# A nanobody against a helical face of FtsH

The surface in question was a mostly helical face of the ATP-dependent zinc metalloprotease FtsH from Planctomycetota, possibly a single domain of the protein. Leucines and tryptophans lay there among polar and charged side chains, with the C-terminal tail along one edge. The binder was a 120-residue nanobody. Every structure and outcome described here was computed, and none was measured.

Target sequence: MHDDETLTAYHEAGHAVVGYVLGGEIESVGLYGEADDWLPERFGDCHVNWGRVDAGCDWQVQREVLTILAGPVAEMIYRGEKLHPATFAPWQHDWAWAWQRSESLIPDPRRRTRLLEAIVVWLHHHLSDDLCWAAIAAVSDELLAHEYLDAEQLAETLSFWIRT

Starting nanobody: EVQLVESGGGLVQAGGSLRLSCAASGFTSNDYWMTWYRQAPGKEREWVAAILPFDVPSYADSVKGRFTISRDNSKNTVYLQMNSLKPEDTAVYYCNVLDLSRLHNVKDYWGQGTQVTVSS

Residues are numbered sequentially along each chain, without an antibody numbering scheme, and all mutations belong to the nanobody. Each candidate was made from the working design, the best so far, and compared with it. The first working design was the starting nanobody, which had no reliable predicted placement on the target.

## The CDR2 and CDR3 loops

The first candidate combined S58L in CDR2 with H104I in CDR3, and it underperformed in silico. Both mutations traded a hydrogen-bonding side chain for a hydrocarbon. Neither this candidate nor its parent docked convincingly, so contacts could not explain the difference.

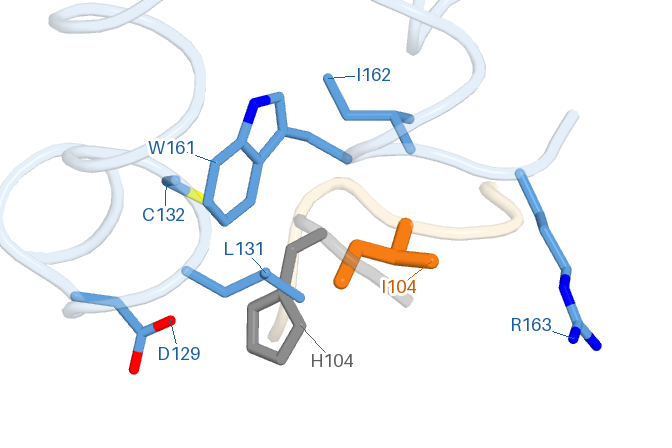
H104I near target D129, L131 and R163, with the old side chain in gray, the new one in orange and target residues in blue. In every panel, a dashed line is a polar contact in that particular model; only those that persist from model to model count as bonds in the text.

L100Y with L103K, both in CDR3, was disfavored by the calculation. Two leucines gave way to an aromatic ring and a positive charge, but the placement remained uncertain and the cause unclear. The starting sequence stayed in use.

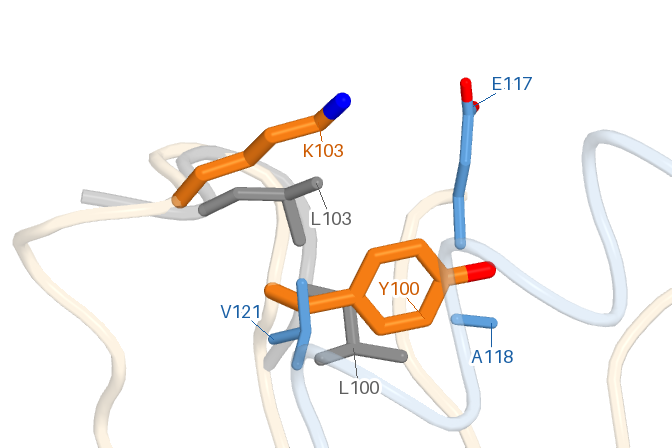
L100Y and L103K with target E117, A118 and V121, the old binder laid onto the new pose.

L52N, in CDR2, was superior by the score and became the working design. The nanobody now had a well-defined pose, in which N52 lay against target Q62 and hydrogen-bonded to it. Asparagine is close to leucine in size but ends in an amide, which plausibly gave the glutamine a polar partner that leucine could not.

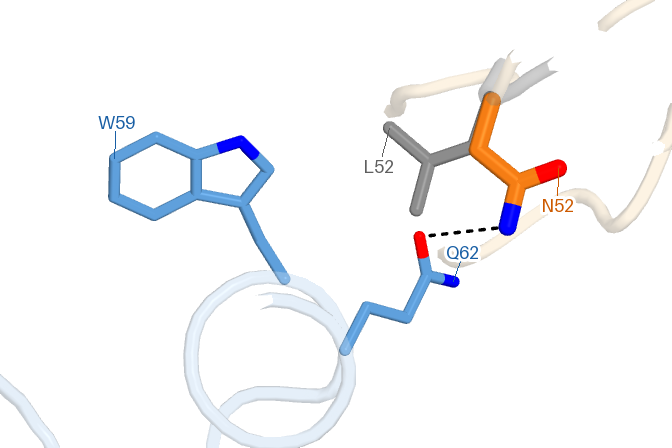
L52N beside target W59 and Q62.

## Around target Q62 and W122

L103I was strongly disfavored by the calculation. In the working design, this CDR3 leucine nestled against target V21, W122 and H126; with isoleucine, the pose became unreliable. The two are similarly hydrophobic, so shape probably mattered, since isoleucine branches closer to the backbone.

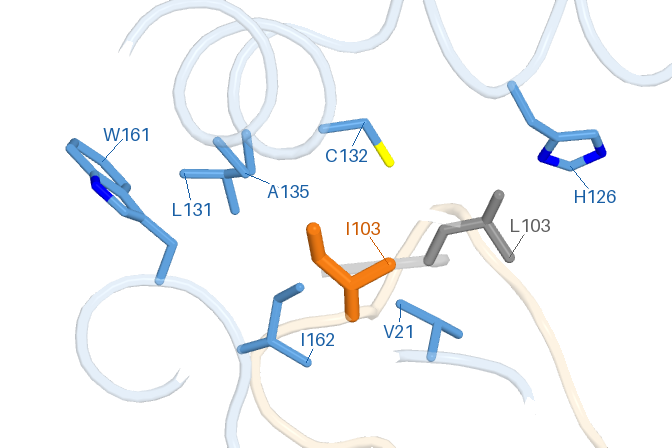
L103I among target V21, H126, L131 and C132.

N52R proved far inferior by the score. The asparagine's hydrogen bond to target Q62 was gone, and no clear pose remained. Arginine can also form hydrogen bonds, but it is long and charged. Together with the original leucine, this suggested that the position needed both polarity and compactness.

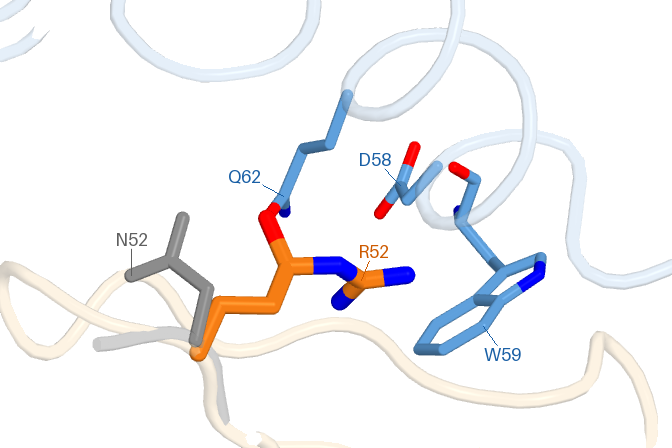
N52R near target D58, W59 and Q62.

A candidate pairing D31T in CDR1 with H104W in CDR3 underperformed badly in silico. Nanobody D31 had hydrogen-bonded to target W122 and H126. Nanobody H104 had hydrogen-bonded to target D129, rested on L131 and made a backbone hydrogen bond with R163. The candidate had no dependable placement, and either mutation could have been responsible.

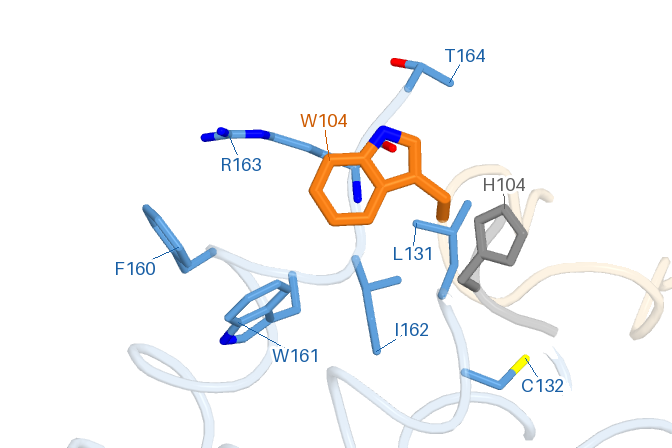
H104W near target L131, C132 and R163.

D31Y, made alone, was heavily disfavored by the calculation. Aspartate's short carboxylate is well suited to accepting hydrogen bonds from rings such as those of target W122 and H126. Tyrosine is neutral and carries its oxygen much farther out, which may explain why the pose did not hold.

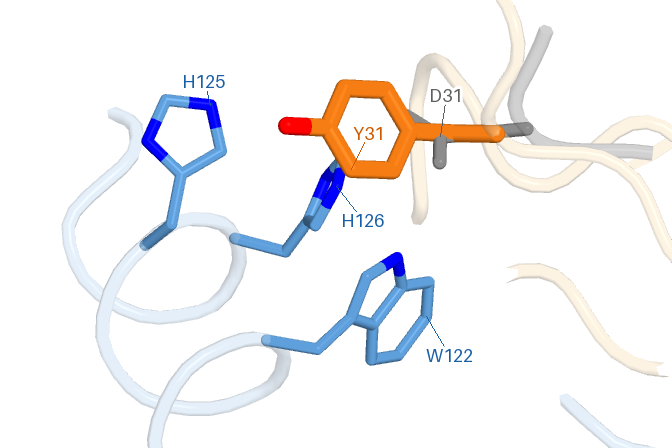
D31Y beside target W122, H125 and H126.

With F54G in CDR2, the nanobody was much inferior by the score. The phenylalanine had sat in a hydrophobic patch formed by target L66, L115, A118, I119 and W122. Glycine left no side chain to cover that patch and probably loosened the loop, and the model no longer settled on a pose.

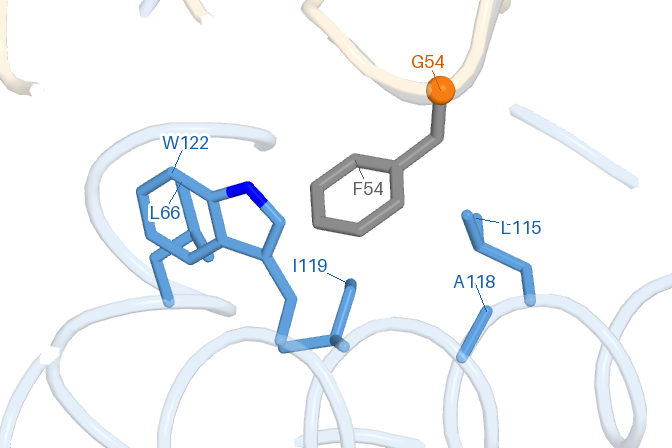
F54G with target L66, L115, A118, I119 and W122, the variant laid onto the earlier design's pose.

L100R and L103Y together underperformed in silico by a wide margin. Both CDR3 leucines had leaned on target W122, with nanobody L103 also reaching target V21 and H126. Adding charge and bulk to this largely nonpolar contact may have cost the candidate its defined placement, though the two effects could not be separated.

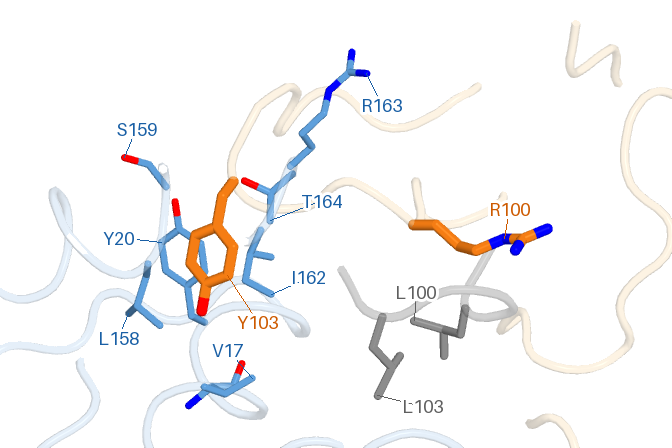
L100R and L103Y with target V17, Y20, I162 and R163, the variant laid onto the earlier design's pose.

The calculation strongly disfavored N52R combined with F54D. This removed both the amide that met target Q62 and the ring that covered the hydrophobic patch, and the docking became uncertain. A carboxylate would be expected to fit poorly among leucines, but N52R had already been damaging alone, so the aspartate's share was unknown.

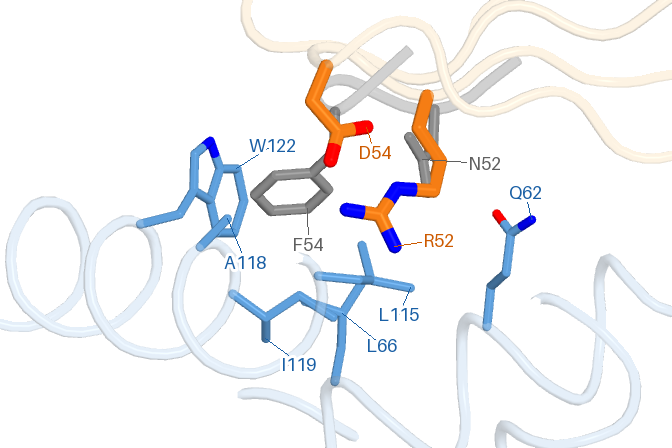
N52R and F54D with target Q62, L66, L115 and W122, the variant laid onto the earlier design's pose.

## The target's tail and the flank of W122

V106P, in CDR3, was inferior by the score. The valine had made a main-chain hydrogen bond with the backbone of target R163, whereas the proline candidate lacked a convincing pose. Proline has no backbone NH and restricts the chain's shape, and either property could have upset this pairing.

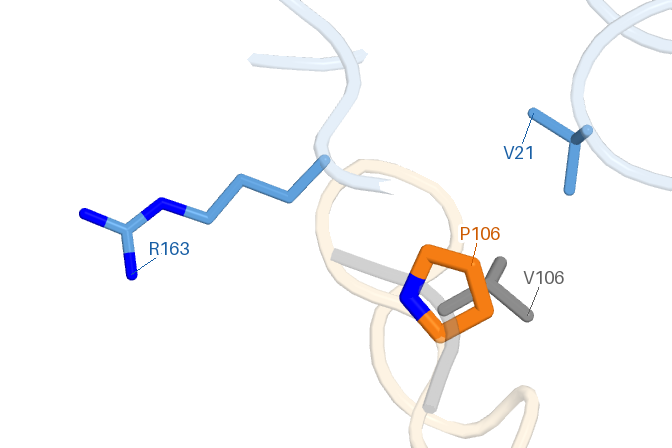
V106P near target V21 and R163.

L100N underperformed sharply in silico. Leucine had rested on target W122, and with asparagine the placement was no longer clear. The same exchange had helped at nanobody position 52, opposite a glutamine. Here the neighbor was a tryptophan, whose broad ring likely suited a hydrocarbon better than an amide.

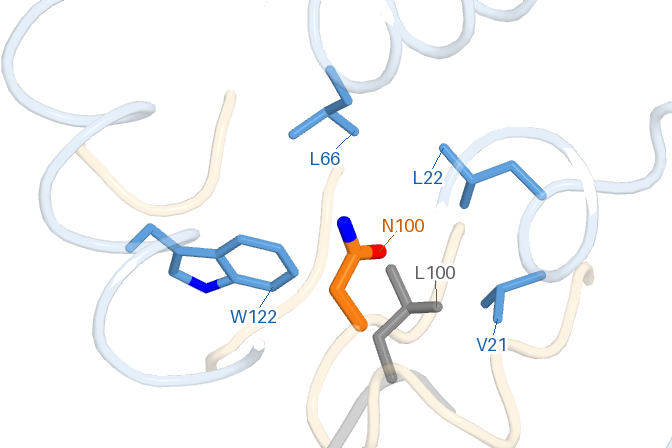
L100N among target V21, L22, L66 and W122.

P53L, in CDR2, came out about level by the score. Proline had only grazed target W122, while leucine made fuller contact, and nanobody S101 gained a backbone hydrogen bond to target H126. However, nanobody F54 lost touch with target L66. The gains and the loss may have offset each other, and the working design kept its proline.

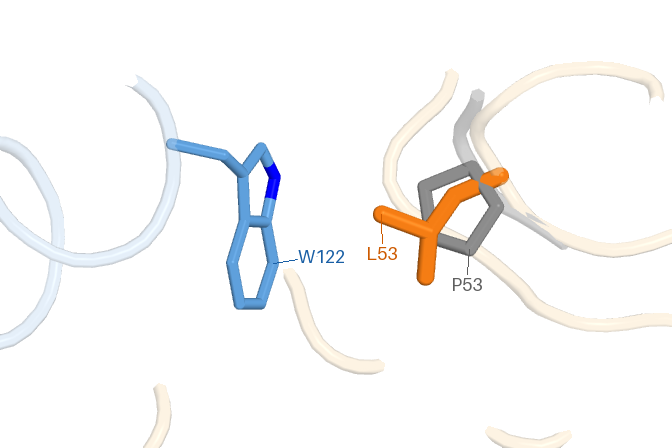
P53L next to target W122.

L100Y, this time on its own, was strongly disfavored by the calculation. The leucine's contact with target W122 gave way to an unresolved pose. Since both a small amide and a large ring had fared poorly, the position appeared to call for a medium-sized aliphatic side chain.

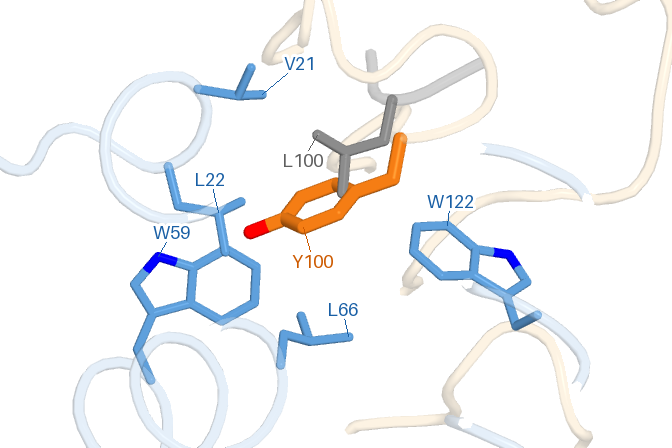
L100Y among target V21, L22, W59, L66 and W122.

## CDR1, the base of CDR3 and the helical face

N30S in CDR1 together with L98E in CDR3 far outperformed the working design in silico and replaced it. Position 30 made no lasting contact with the target as either residue. Leucine 98 had made none either, but the new glutamate formed a salt bridge with target R63. Meanwhile, nanobody W33 lost its packing against target W59 and L66. The charge pair was the likeliest source of the gain, although neither mutation was tested alone.

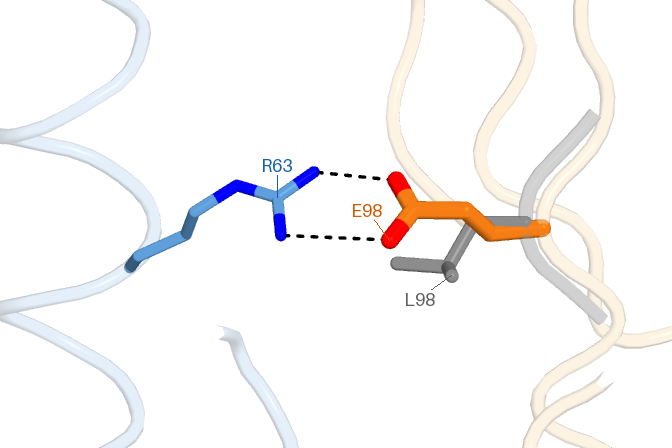
L98E beside target R63.

D31W was far inferior by the score to this new working design. The hydrogen bonds to target W122 and H126 vanished along with any trustworthy pose. Like tyrosine before it, tryptophan was bulky and uncharged, which again pointed to a need for a small hydrogen-bond acceptor.

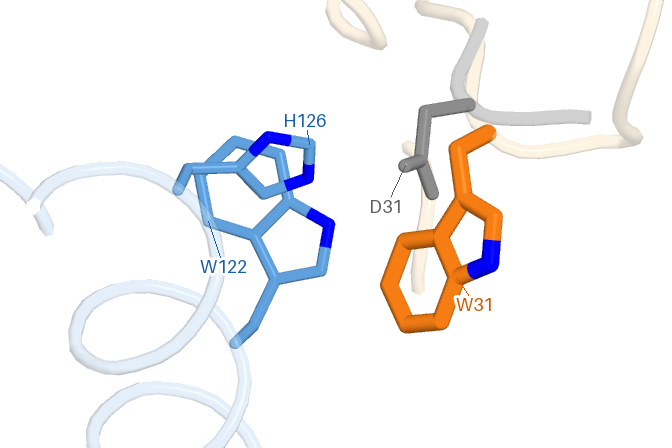
D31W with target W122 and H126, the variant laid onto the earlier design's pose.

F54Y underperformed heavily in silico. It added only a hydroxyl to the ring lying against target L66, L115, A118, I119 and W122, yet the model could no longer place the nanobody reliably. That hydroxyl may have been too large or too polar for the patch.

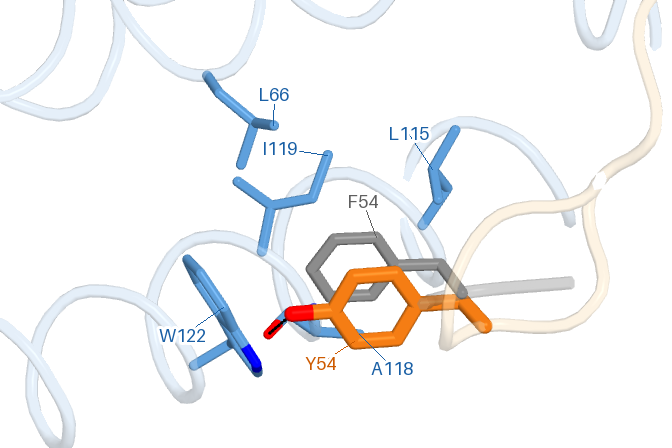
F54Y among target L66, L115, A118, I119 and W122.

L103E was disfavored by the calculation by a large margin. A carboxylate replaced the leucine that had fitted against target V21, W122 and H126, and no firm pose remained. Burying a charge there was probably costly, and the earlier isoleucine result suggested that losing leucine's shape also mattered.

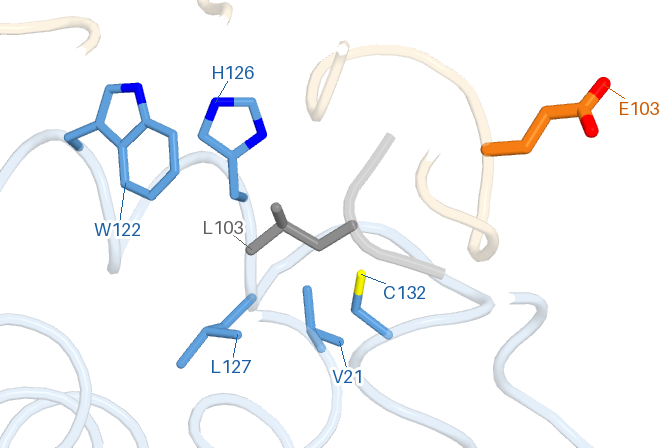
L103E with target V21, W122, H126, L127 and C132, the variant laid onto the earlier design's pose.

## The interface as a whole

The best design carried N30S, L52N and L98E. It was far superior to the start by the score and had a confidently predicted interface, though whether it really binds is unknown.

Final nanobody: EVQLVESGGGLVQAGGSLRLSCAASGFTSSDYWMTWYRQAPGKEREWVAAINPFDVPSYADSVKGRFTISRDNSKNTVYLQMNSLKPEDTAVYYCNVEDLSRLHNVKDYWGQGTQVTVSS

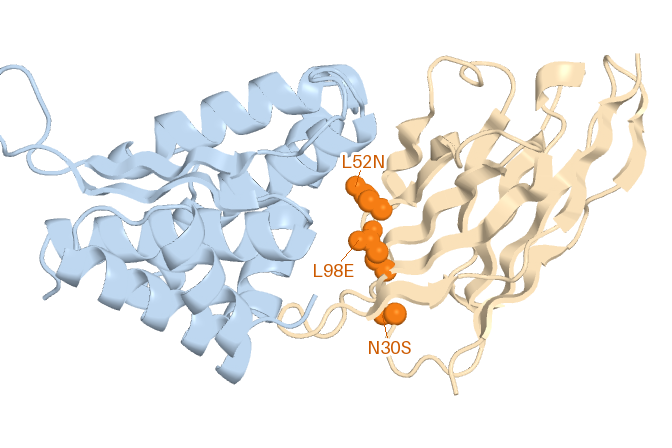
The final complex, with the target in pale blue, the nanobody in pale orange and side chains that differ from the start as orange spheres.

The predictions favored a closely fitted hydrophobic center around target W122. On the nanobody, that meant phenylalanine at 54 for the patch running from target L66 to L115 and I119, and leucines at 100 and 103. Nanobody V56 on target L115 and W47 on target W59 extended the packing, though neither was varied.

Around that center, the predictions favored specific polar partners: nanobody D31 for target W122 and H126, a compact N52 for target Q62, and probably an acidic E98 for target R63. Nanobody S58 also hydrogen-bonded to target Q62, and W33 lay across Q62 and R63. At the edge, nanobody H104 met target D129, and the backbones of H104 and V106 paired with target R163.

The calculations argued against large aromatics at nanobody position 31, arginine or leucine at 52, proline at 106, and polar or differently shaped side chains at 54, 100 and 103. Even F54Y and L103I carried large predicted penalties, so the modelled preference was for matching shape as well as chemistry.